# Designing a Minibinder Against the Abrin-c Lectin Domain, One Mutation at a Time

The target is the Ricin B-type lectin domain of abrin-c, from *Abrus precatorius*. Abrin is a plant toxin whose lectin chain attaches to sugars on cell surfaces. Every structure and every ranking here is a computed prediction; no binding has been measured.

Target sequence: TSPFVTSISGYSDLCMQAQGSNVWLADCDNNKKEQQWALYTDGSIRSVQNTNNCLTSKDHKQGSPIVLMACSNGWASQRWLFKNDGSIYNLHDDMVMDVKRSDPSLKEIILHPYHGKPNQIWLTL

Starting binder sequence: NELAKLSNKEIAAALRKAAKSGSDKDIQYAIDILFAKIGRPPNAFHTKRLAEQFKKDPKLLEELVDVVKKAKDESELINGLQRLMRKILRQ

Backbone model:
Amino acid sequence: TSPFVTSISGYSDLCMQAQGSNVWLADCDNNKKEQQWALYTDGSIRSVQNTNNCLTSKDHKQGSPIVLMACSNGWASQRWLFKNDGSIYNLHDDMVMDVKRSDPSLKEIILHPYHGKPNQIWLTL
Amino acid sequence: NELAKLSNKEIAAALRKAAKSGSDKDIQYAIDILFAKIGRPPNAFHTKRLAEQFKKDPKLLEELVDVVKKAKDESELINGLQRLMRKILRQ
């Protein structure tokens, strides 16, 4: 079946947007392909602009940025679970996507241990 | 999806009914319509949190009615519903 395509809304009602290999939050706009993400059954989250670009926790460390890298089968750094607590969770790293310091102007979405504050809550609408 | 085919008048009526009754059944039906209309499958996080907020503050359903009534076209309707639903979910 086809992957599910959605926007991903985060802190301050901003939407996850691809900018080359970088990812950050910008004003939500349903007409921007940069804000359209394909959720594959293998757990990868891919840019609709280029479905070989996967959201990746490259460095496996707290505070490291989430980036777009070429998709690789079986690469645990590219496997994400949308949990019922609103987090986007990486099982391998046991950490979640987090808006750095709750400050979208830093343009950093990072890997961080779960705490459940609003900068770790993501909506697919 | 049959719910996605409901007219704006039918959507508004379902939202108002949920606001009036406050019943779990009517609230869940309203939530199902909202997700069908915006073209997104619900998840447990979204469904639970919307239901909690609608029970706590039925005026939120009336605000959604206003979005439905004021939308000039389908795009404006979907964008307006999405924005307000995100606002409600983040309260």

The starting design is a small helical protein. In its modelled pose, helices 2, 3 and 5 and one loop face the target. Much of the contact centers on the target's Leu125, touched by the binder's Phe35, Arg40, His46, Met85, Arg86 and Leu89. Around it, the binder's Arg40 and Pro41 rest against target Phe4, while Arg86 forms a salt bridge with target Asp13. Binder Asn79 and Gln82 hydrogen-bond to target Asn30, and binder His46 hydrogen-bonds to the backbone of target Thr124.

Each mutant below is compared with the parent sequence, meaning the best-ranked design at that point.

## Ile33Val + Asn43Asp + Arg83Lys

This mutant changes helix 2, the loop before helix 3, and helix 5. It ranks better than its parent, so all three mutations are carried forward.

The direct contacts change little. Position 33 has no steady contact with the target before or after. Asn43 lightly touched target Thr124, and Asp43 does not. Arg83 had no steady partner, whereas Lys83 comes lightly against target Asp13. Lysine's positive charge plausibly suits that acidic residue, but the three mutations arrived together and none can claim the credit. Nearby, the binder's Arg40 trades a hydrogen bond with target Thr6 for one with Thr124.

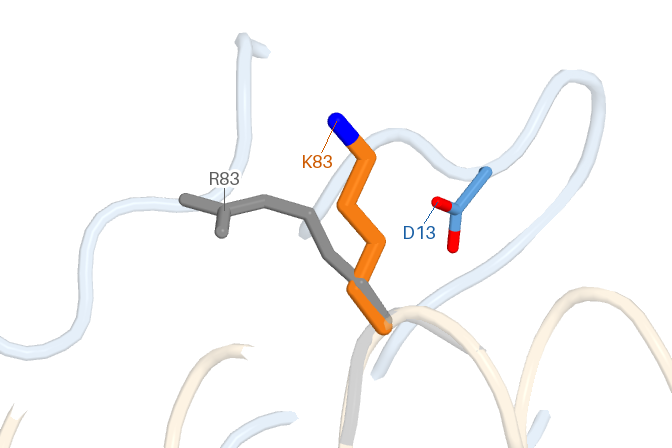
Close-up of Arg83Lys near target Asp13, with the old side chain in gray, the new one in orange and the target in blue. Throughout, dashed lines are the polar contacts of just the one model drawn; some don't hold up in repeat predictions, and the text doesn't count them.

## Ile78Val

This mutation trims one carbon from a greasy side chain on helix 5. Predicted affinity is essentially unchanged, and the parent sequence stays as it was.

Neither Ile78 nor Val78 makes steady contact with the target in this comparison. The two side chains are both hydrophobic and close in size, which probably explains why so little happens.

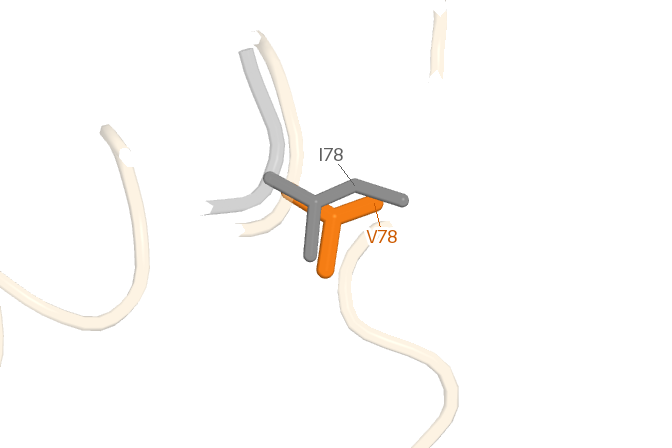
Close-up of Ile78Val, where no target residue is close enough to be drawn.

## Phe35Trp + Lys83Glu + Arg86Ser

Here a larger aromatic enters helix 2, and two positive charges leave helix 5. The combination is predicted to diminish binding greatly, and it is dropped.

The model can no longer place this binder on the target with confidence, so there are no new contacts to trust. In the parent, Phe35 lightly touches target Leu125, and Lys83 lightly touches Asp13. Arg86 does more: it pairs with Asp13 and lies against Cys28, Leu123 and Leu125. Serine carries no charge to pair with Asp13, and Glu83 adds a negative one nearby, so lost charge pairing is a likely contributor. The share owed to each mutation is unknown.

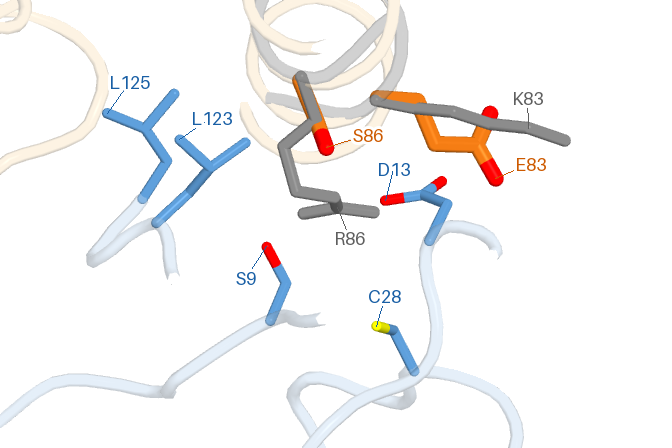
Close-up of Arg86Ser and Lys83Glu laid onto the parent's pose, with target Ser9, Asp13, Cys28, Leu123 and Leu125.

## Gln82Ala

On helix 5, a long polar side chain becomes a very small one. The modelled interface improves, and Ala82 joins the parent sequence.

The mutation gives up a hydrogen bond: Gln82 bonded to target Asn30 and rested on Leu125, while Ala82 only lightly touches both. Its neighbors gain, however. Binder Ser75 now hydrogen-bonds to target Asn31, Asn79 to Asp29, and Ile78 rests against Asn30. The smaller side chain may leave room for these contacts. There are losses too, as Arg40 drops its bond to Thr124 and Phe45 leaves Asn84 and Asp85.

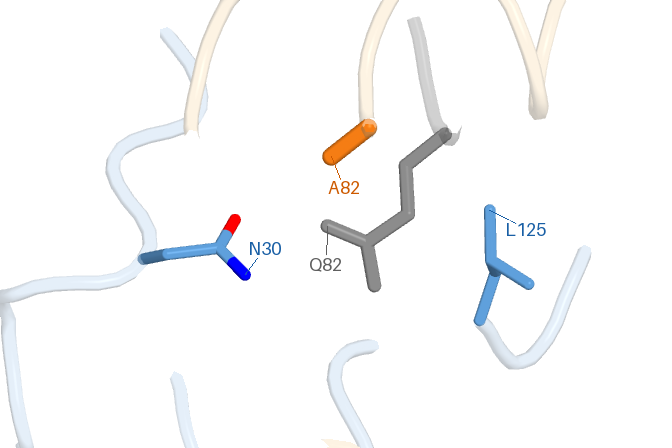
Close-up of Gln82Ala beside target Asn30 and Leu125.

## His46Phe

At position 46 on helix 3, a polar ring gives way to a purely hydrophobic one. This mutant ranks far worse, and His46 stays.

In the parent, His46 hydrogen-bonds to the backbone of target Thr124. A phenylalanine side chain cannot make that bond, which probably matters here, since this is the only change and the model loses its confident placement of the binder.

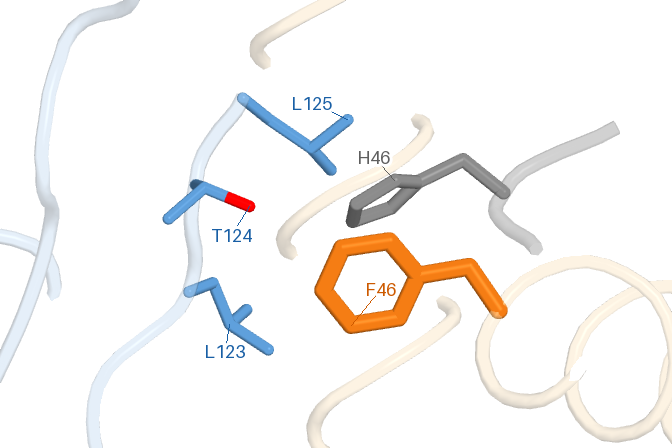
Close-up of His46Phe near target Leu123, Thr124 and Leu125.

## His46Asn

The same position now receives a small, polar side chain. Predicted affinity increases by a large margin, and Asn46 is carried forward.

Asn46 keeps the hydrogen bond to the backbone of target Thr124. Around it, binder Arg40 gains a bond to the backbone of Leu125 and Asp43 comes against Phe4, while Arg40 leaves Phe4 and Arg86 leaves Leu125. Asparagine apparently offers the needed polarity in a smaller package than histidine, though the contacts alone do not account for so large a gain.

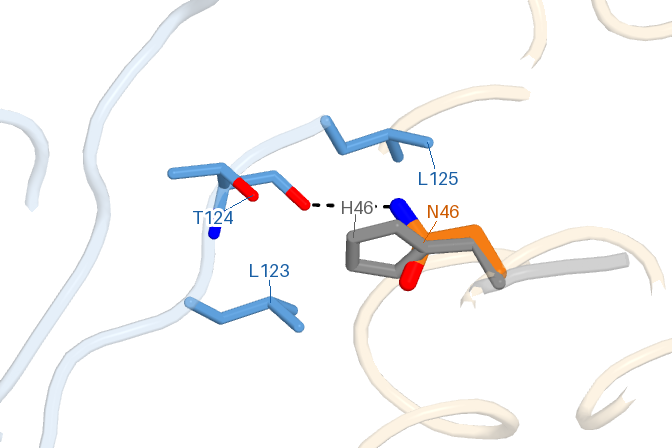
Close-up of His46Asn near target Leu123, Thr124 and Leu125.

## Asn46Val + Asn79Glu + Arg86Lys

This mutant changes one residue on helix 3 and two on helix 5. It is predicted to diminish binding severely, so the parent sequence stands.

Again the model finds no trustworthy placement. The parent's Asn46 bonds to the backbone of Thr124, its Asn79 to Asp29 and the backbone of Asn30, and its Arg86 pairs with Asp13 while resting on Cys28 and Leu123. Valine's side chain cannot hydrogen-bond, and Glu79 would bring a negative charge toward the acidic Asp29; either could hurt. Lysine keeps the positive charge at 86, so its part is harder to judge.

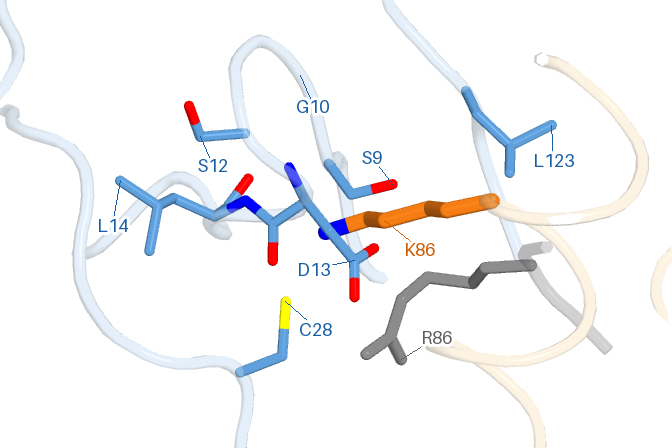
Close-up of Arg86Lys laid onto the parent's pose, with target Ser9, Gly10, Ser12, Asp13, Leu14, Cys28 and Leu123.

## Tyr29Arg + Asp43Arg + Asn46His

Two arginines enter, on helix 2 and in the loop, and histidine returns to position 46. The mutant ranks far worse and is set aside.

This time the binder keeps a modelled pose. Arg29, like Tyr29, has no steady contact, and Arg43 still rests against target Phe4. His46 keeps the bond to the backbone of Thr124 and also touches Leu123 and Thr124. Elsewhere, binder Arg90 loses a salt bridge with Asp13. Since His46Asn alone gave a large predicted gain, undoing it is probably a major part of the drop, though the arginines may add to it.

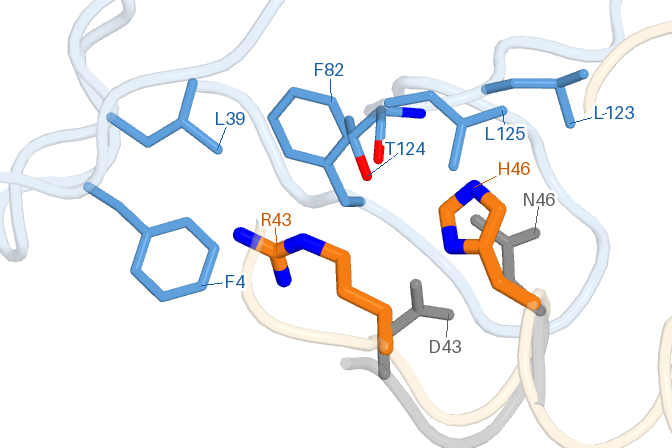
Close-up of Asn46His and Asp43Arg, with the old binder laid onto the new pose and target Phe4, Leu39, Phe82, Leu123, Thr124 and Leu125.

## Arg40Gln

In the loop between helices 2 and 3, a long charged side chain becomes a shorter neutral one. Predicted affinity decreases, and Arg40 is kept.

Gln40 is hardly idle: it bonds to target Thr6 and to the backbone of Ser7 and Thr124, and it still touches Leu125. Arg40 had bonded to the backbone of Leu125. What disappears is support from helix 2, where binder Phe35 and Ile38 both leave Leu125. That lost hydrophobic contact may outweigh the new hydrogen bonds.

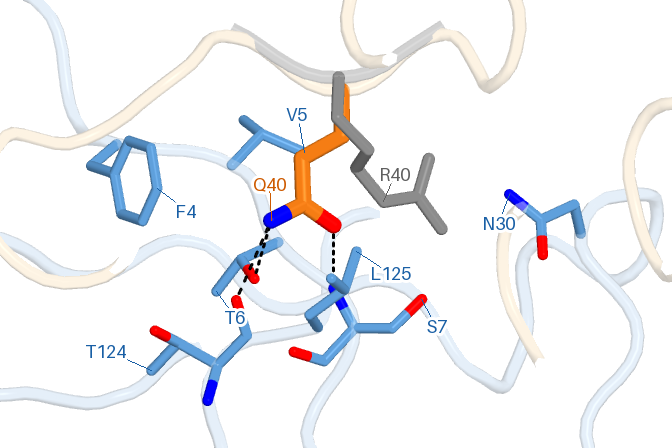
Close-up of Arg40Gln among target Phe4, Val5, Thr6, Ser7, Asn30, Thr124 and Leu125.

## Asp43Trp + Ala82Thr + Leu89Phe

All three positions receive bulkier side chains, one in the loop and two on helix 5. The modelled interface deteriorates sharply, and none of the three is kept.

The whole pose shifts. Trp43 spreads over target Phe4, Leu39 and Thr41, and binder Arg40, Ala44 and Phe45 also move against Phe4. In exchange, Phe35 and Ile38 leave Leu125, Ile38's backbone loses its hydrogen bond to Asn30, and Phe89 touches Leu123 but not Leu125. The added bulk probably pushes the binder out of its earlier arrangement, but which residue is responsible cannot be told.

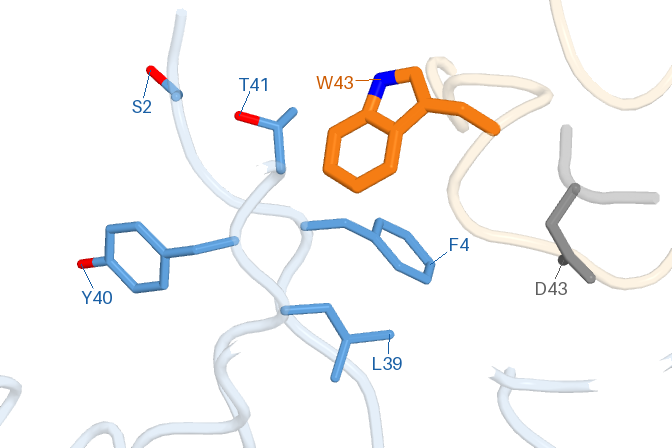
Close-up of Asp43Trp, with the old binder laid onto the new pose and target Ser2, Phe4, Leu39, Tyr40 and Thr41.

## Arg40Thr + Asn46Ala + Arg86Lys

This mutant shortens the loop arginine, removes the polar group at 46 and swaps one positive residue for another at 86. It ranks far worse than the parent sequence, which is retained.

No reliable pose results. The parent used Arg40 at Leu125, Asn46 at the backbone of Thr124, and Arg86 at Asp13, Cys28 and Leu123. Alanine's side chain cannot replace the hydrogen bond from Asn46, a likely part of the loss, but the three effects are not separable.

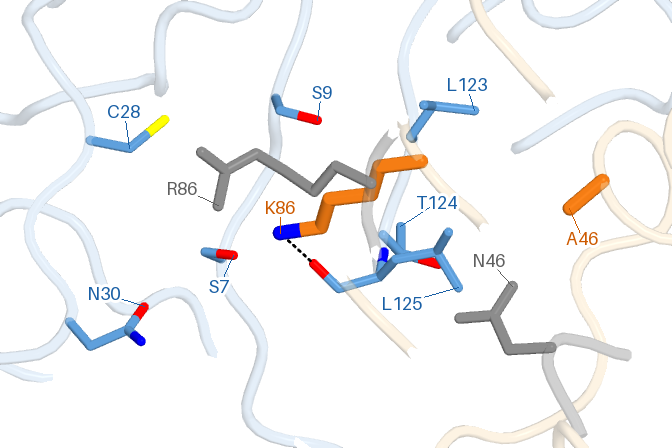
Close-up of Arg86Lys and Asn46Ala with target Ser7, Ser9, Cys28, Asn30, Leu123, Thr124 and Leu125.

## Arg40Pro + Ala82Ser + Lys83Met

Proline enters the loop, while helix 5 takes a small polar residue and a neutral one. Binding is predicted to weaken greatly, and the parent goes on unchanged.

The binder again lacks a dependable placement. Arg40 had bonded to the backbone of target Leu125 and rested on its side chain, whereas Ala82 and Lys83 made only light contacts. Proline has neither arginine's charge nor its hydrogen-bonding side chain, so position 40 is a reasonable suspect, not a proven one.

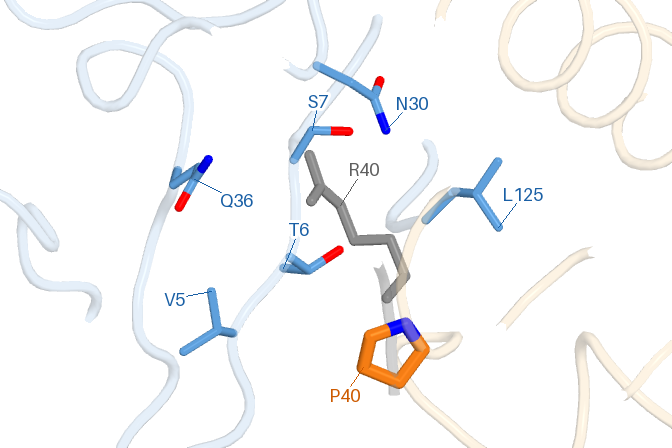
Close-up of Arg40Pro laid onto the parent's pose, with target Val5, Thr6, Ser7, Asn30, Gln36 and Leu125.

## Phe35Tyr

This mutation adds a hydroxyl to the aromatic ring on helix 2. The ranking barely moves, and the parent sequence keeps Phe35.

Both side chains rest against target Leu125. Binder Arg86 gains contact with that leucine while Leu89 loses it. Keeping the aromatic ring probably preserves what this position contributes.

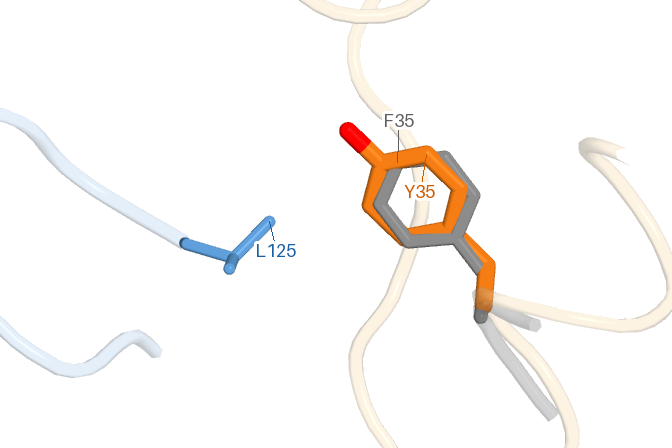
Close-up of Phe35Tyr against target Leu125.

## Lys83Thr + Met85Ala + Arg86Gln

Three neighboring helix 5 residues become smaller or lose their charge. The mutant ranks far worse, and all three parent residues remain.

Confidence in the pose collapses. Lys83 had lightly touched target Asp13, Met85 had rested on Leu125, and Arg86 had paired with Asp13 while covering Cys28 and Leu123. Neutral glutamine cannot form that salt bridge, which likely contributes, alongside the lost bulk of Met85.

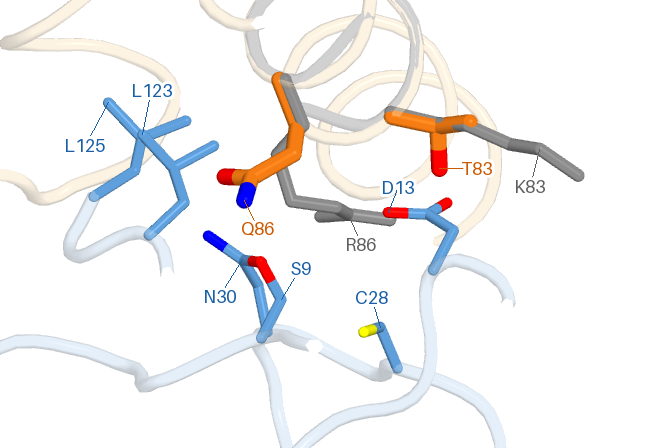
Close-up of Arg86Gln and Lys83Thr laid onto the parent's pose, with target Ser9, Asp13, Cys28, Asn30, Leu123 and Leu125.

## Phe35Tyr + Pro41Glu + Ile78Val

Two mutations seen earlier are joined by a new one, which puts an acidic residue in the loop. Together they are predicted to boost binding, and all three enter the parent sequence.

The contacts hardly explain it. Tyr35 still touches target Leu125, Glu41 still touches Phe4, and Val78 still touches Asn30, while Leu89 drops its contact with Leu125. Phe35Tyr alone was neutral, as was Ile78Val in an earlier parent, so Pro41Glu is the likeliest source of the gain, but it was never tested alone.

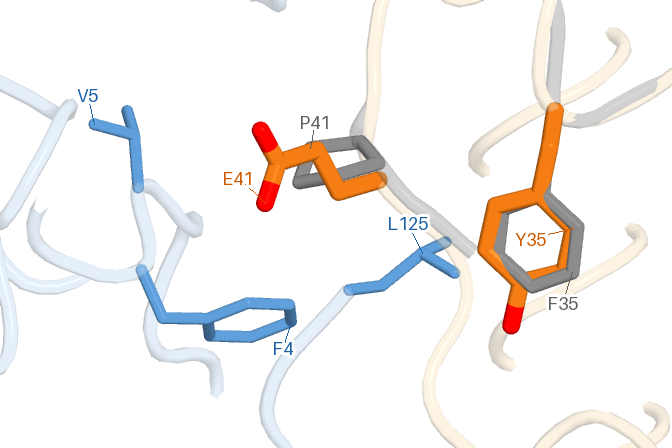
Close-up of Pro41Glu and Phe35Tyr near target Phe4, Val5 and Leu125.

## Tyr35Phe + Ala82Gly + Leu89Gln

Phenylalanine returns to helix 2, and helix 5 receives a glycine and a polar glutamine. Predicted affinity decreases strongly, and the mutant is rejected.

Phe35 still touches target Leu125, and Gln89 still touches Leu123. Gly82 keeps only a light touch on Leu125, and binder Ile38 leaves that leucine. Glutamine is a poorer match than leucine for a hydrophobic neighbor, a plausible cause, though Ala82Gly could share the blame.

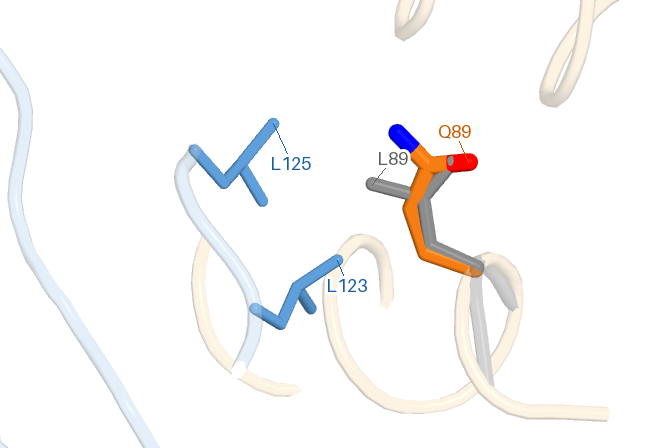
Close-up of Leu89Gln near target Leu123 and Leu125.

## The final design

The best-ranked design is therefore the Phe35Tyr + Pro41Glu + Ile78Val mutant, with the earlier gains included. It is predicted to bind far better than the starting design, and its modelled interface is confident.

Final binder sequence: NELAKLSNKEIAAALRKAAKSGSDKDIQYAIDVLYAKIGREPDAFNTKRLAEQFKKDPKLLEELVDVVKKAKDESELVNGLAKLMRKILRQ

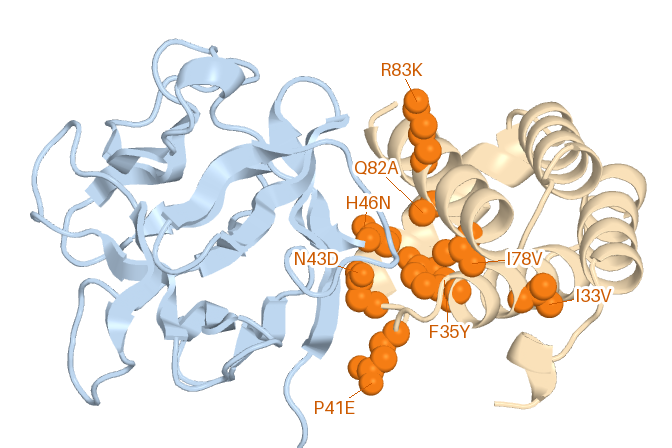
The whole final complex, with the target in pale blue, the binder in pale orange and the side chains that differ from the start as orange spheres.

## What this target wants from a binder

The predictions favor a hydrophobic center ringed by specific polar contacts. At target Leu125 and Leu123, they favor an aromatic residue at binder position 35, where Phe and Tyr rank alike, and leucine at 89. Replacements at 89 appeared only in losing combinations, as did the one loss of Met85.

Position 46 gives the clearest lesson. It wants a small polar side chain that hydrogen-bonds to the backbone of Thr124: Asn ranks far above His, and Phe fails alone. Val and Ala also fail, but in company. Position 40 favors arginine, since Gln alone is worse and Thr and Pro appear only in failed combinations.

Near the acidic Asp13, arginine at 86 looks valuable. Ser, Lys and Gln all sit in failed mutants, so even keeping the charge may not suffice, though no swap was tested alone. Alanine at 82 beats Gln, while Thr, Ser and Gly there come only with losing partners. Asn79 reaches Asp29 and Asn30, and its one replacement, Glu, also failed in company.

In the loop, Asp43 and Glu41 belong to improved combinations, without proof of their individual worth. What the predictions advise against is bulk or positive charge at 43, a side chain at 46 that cannot hydrogen-bond, and giving up the arginines at 40 and 86.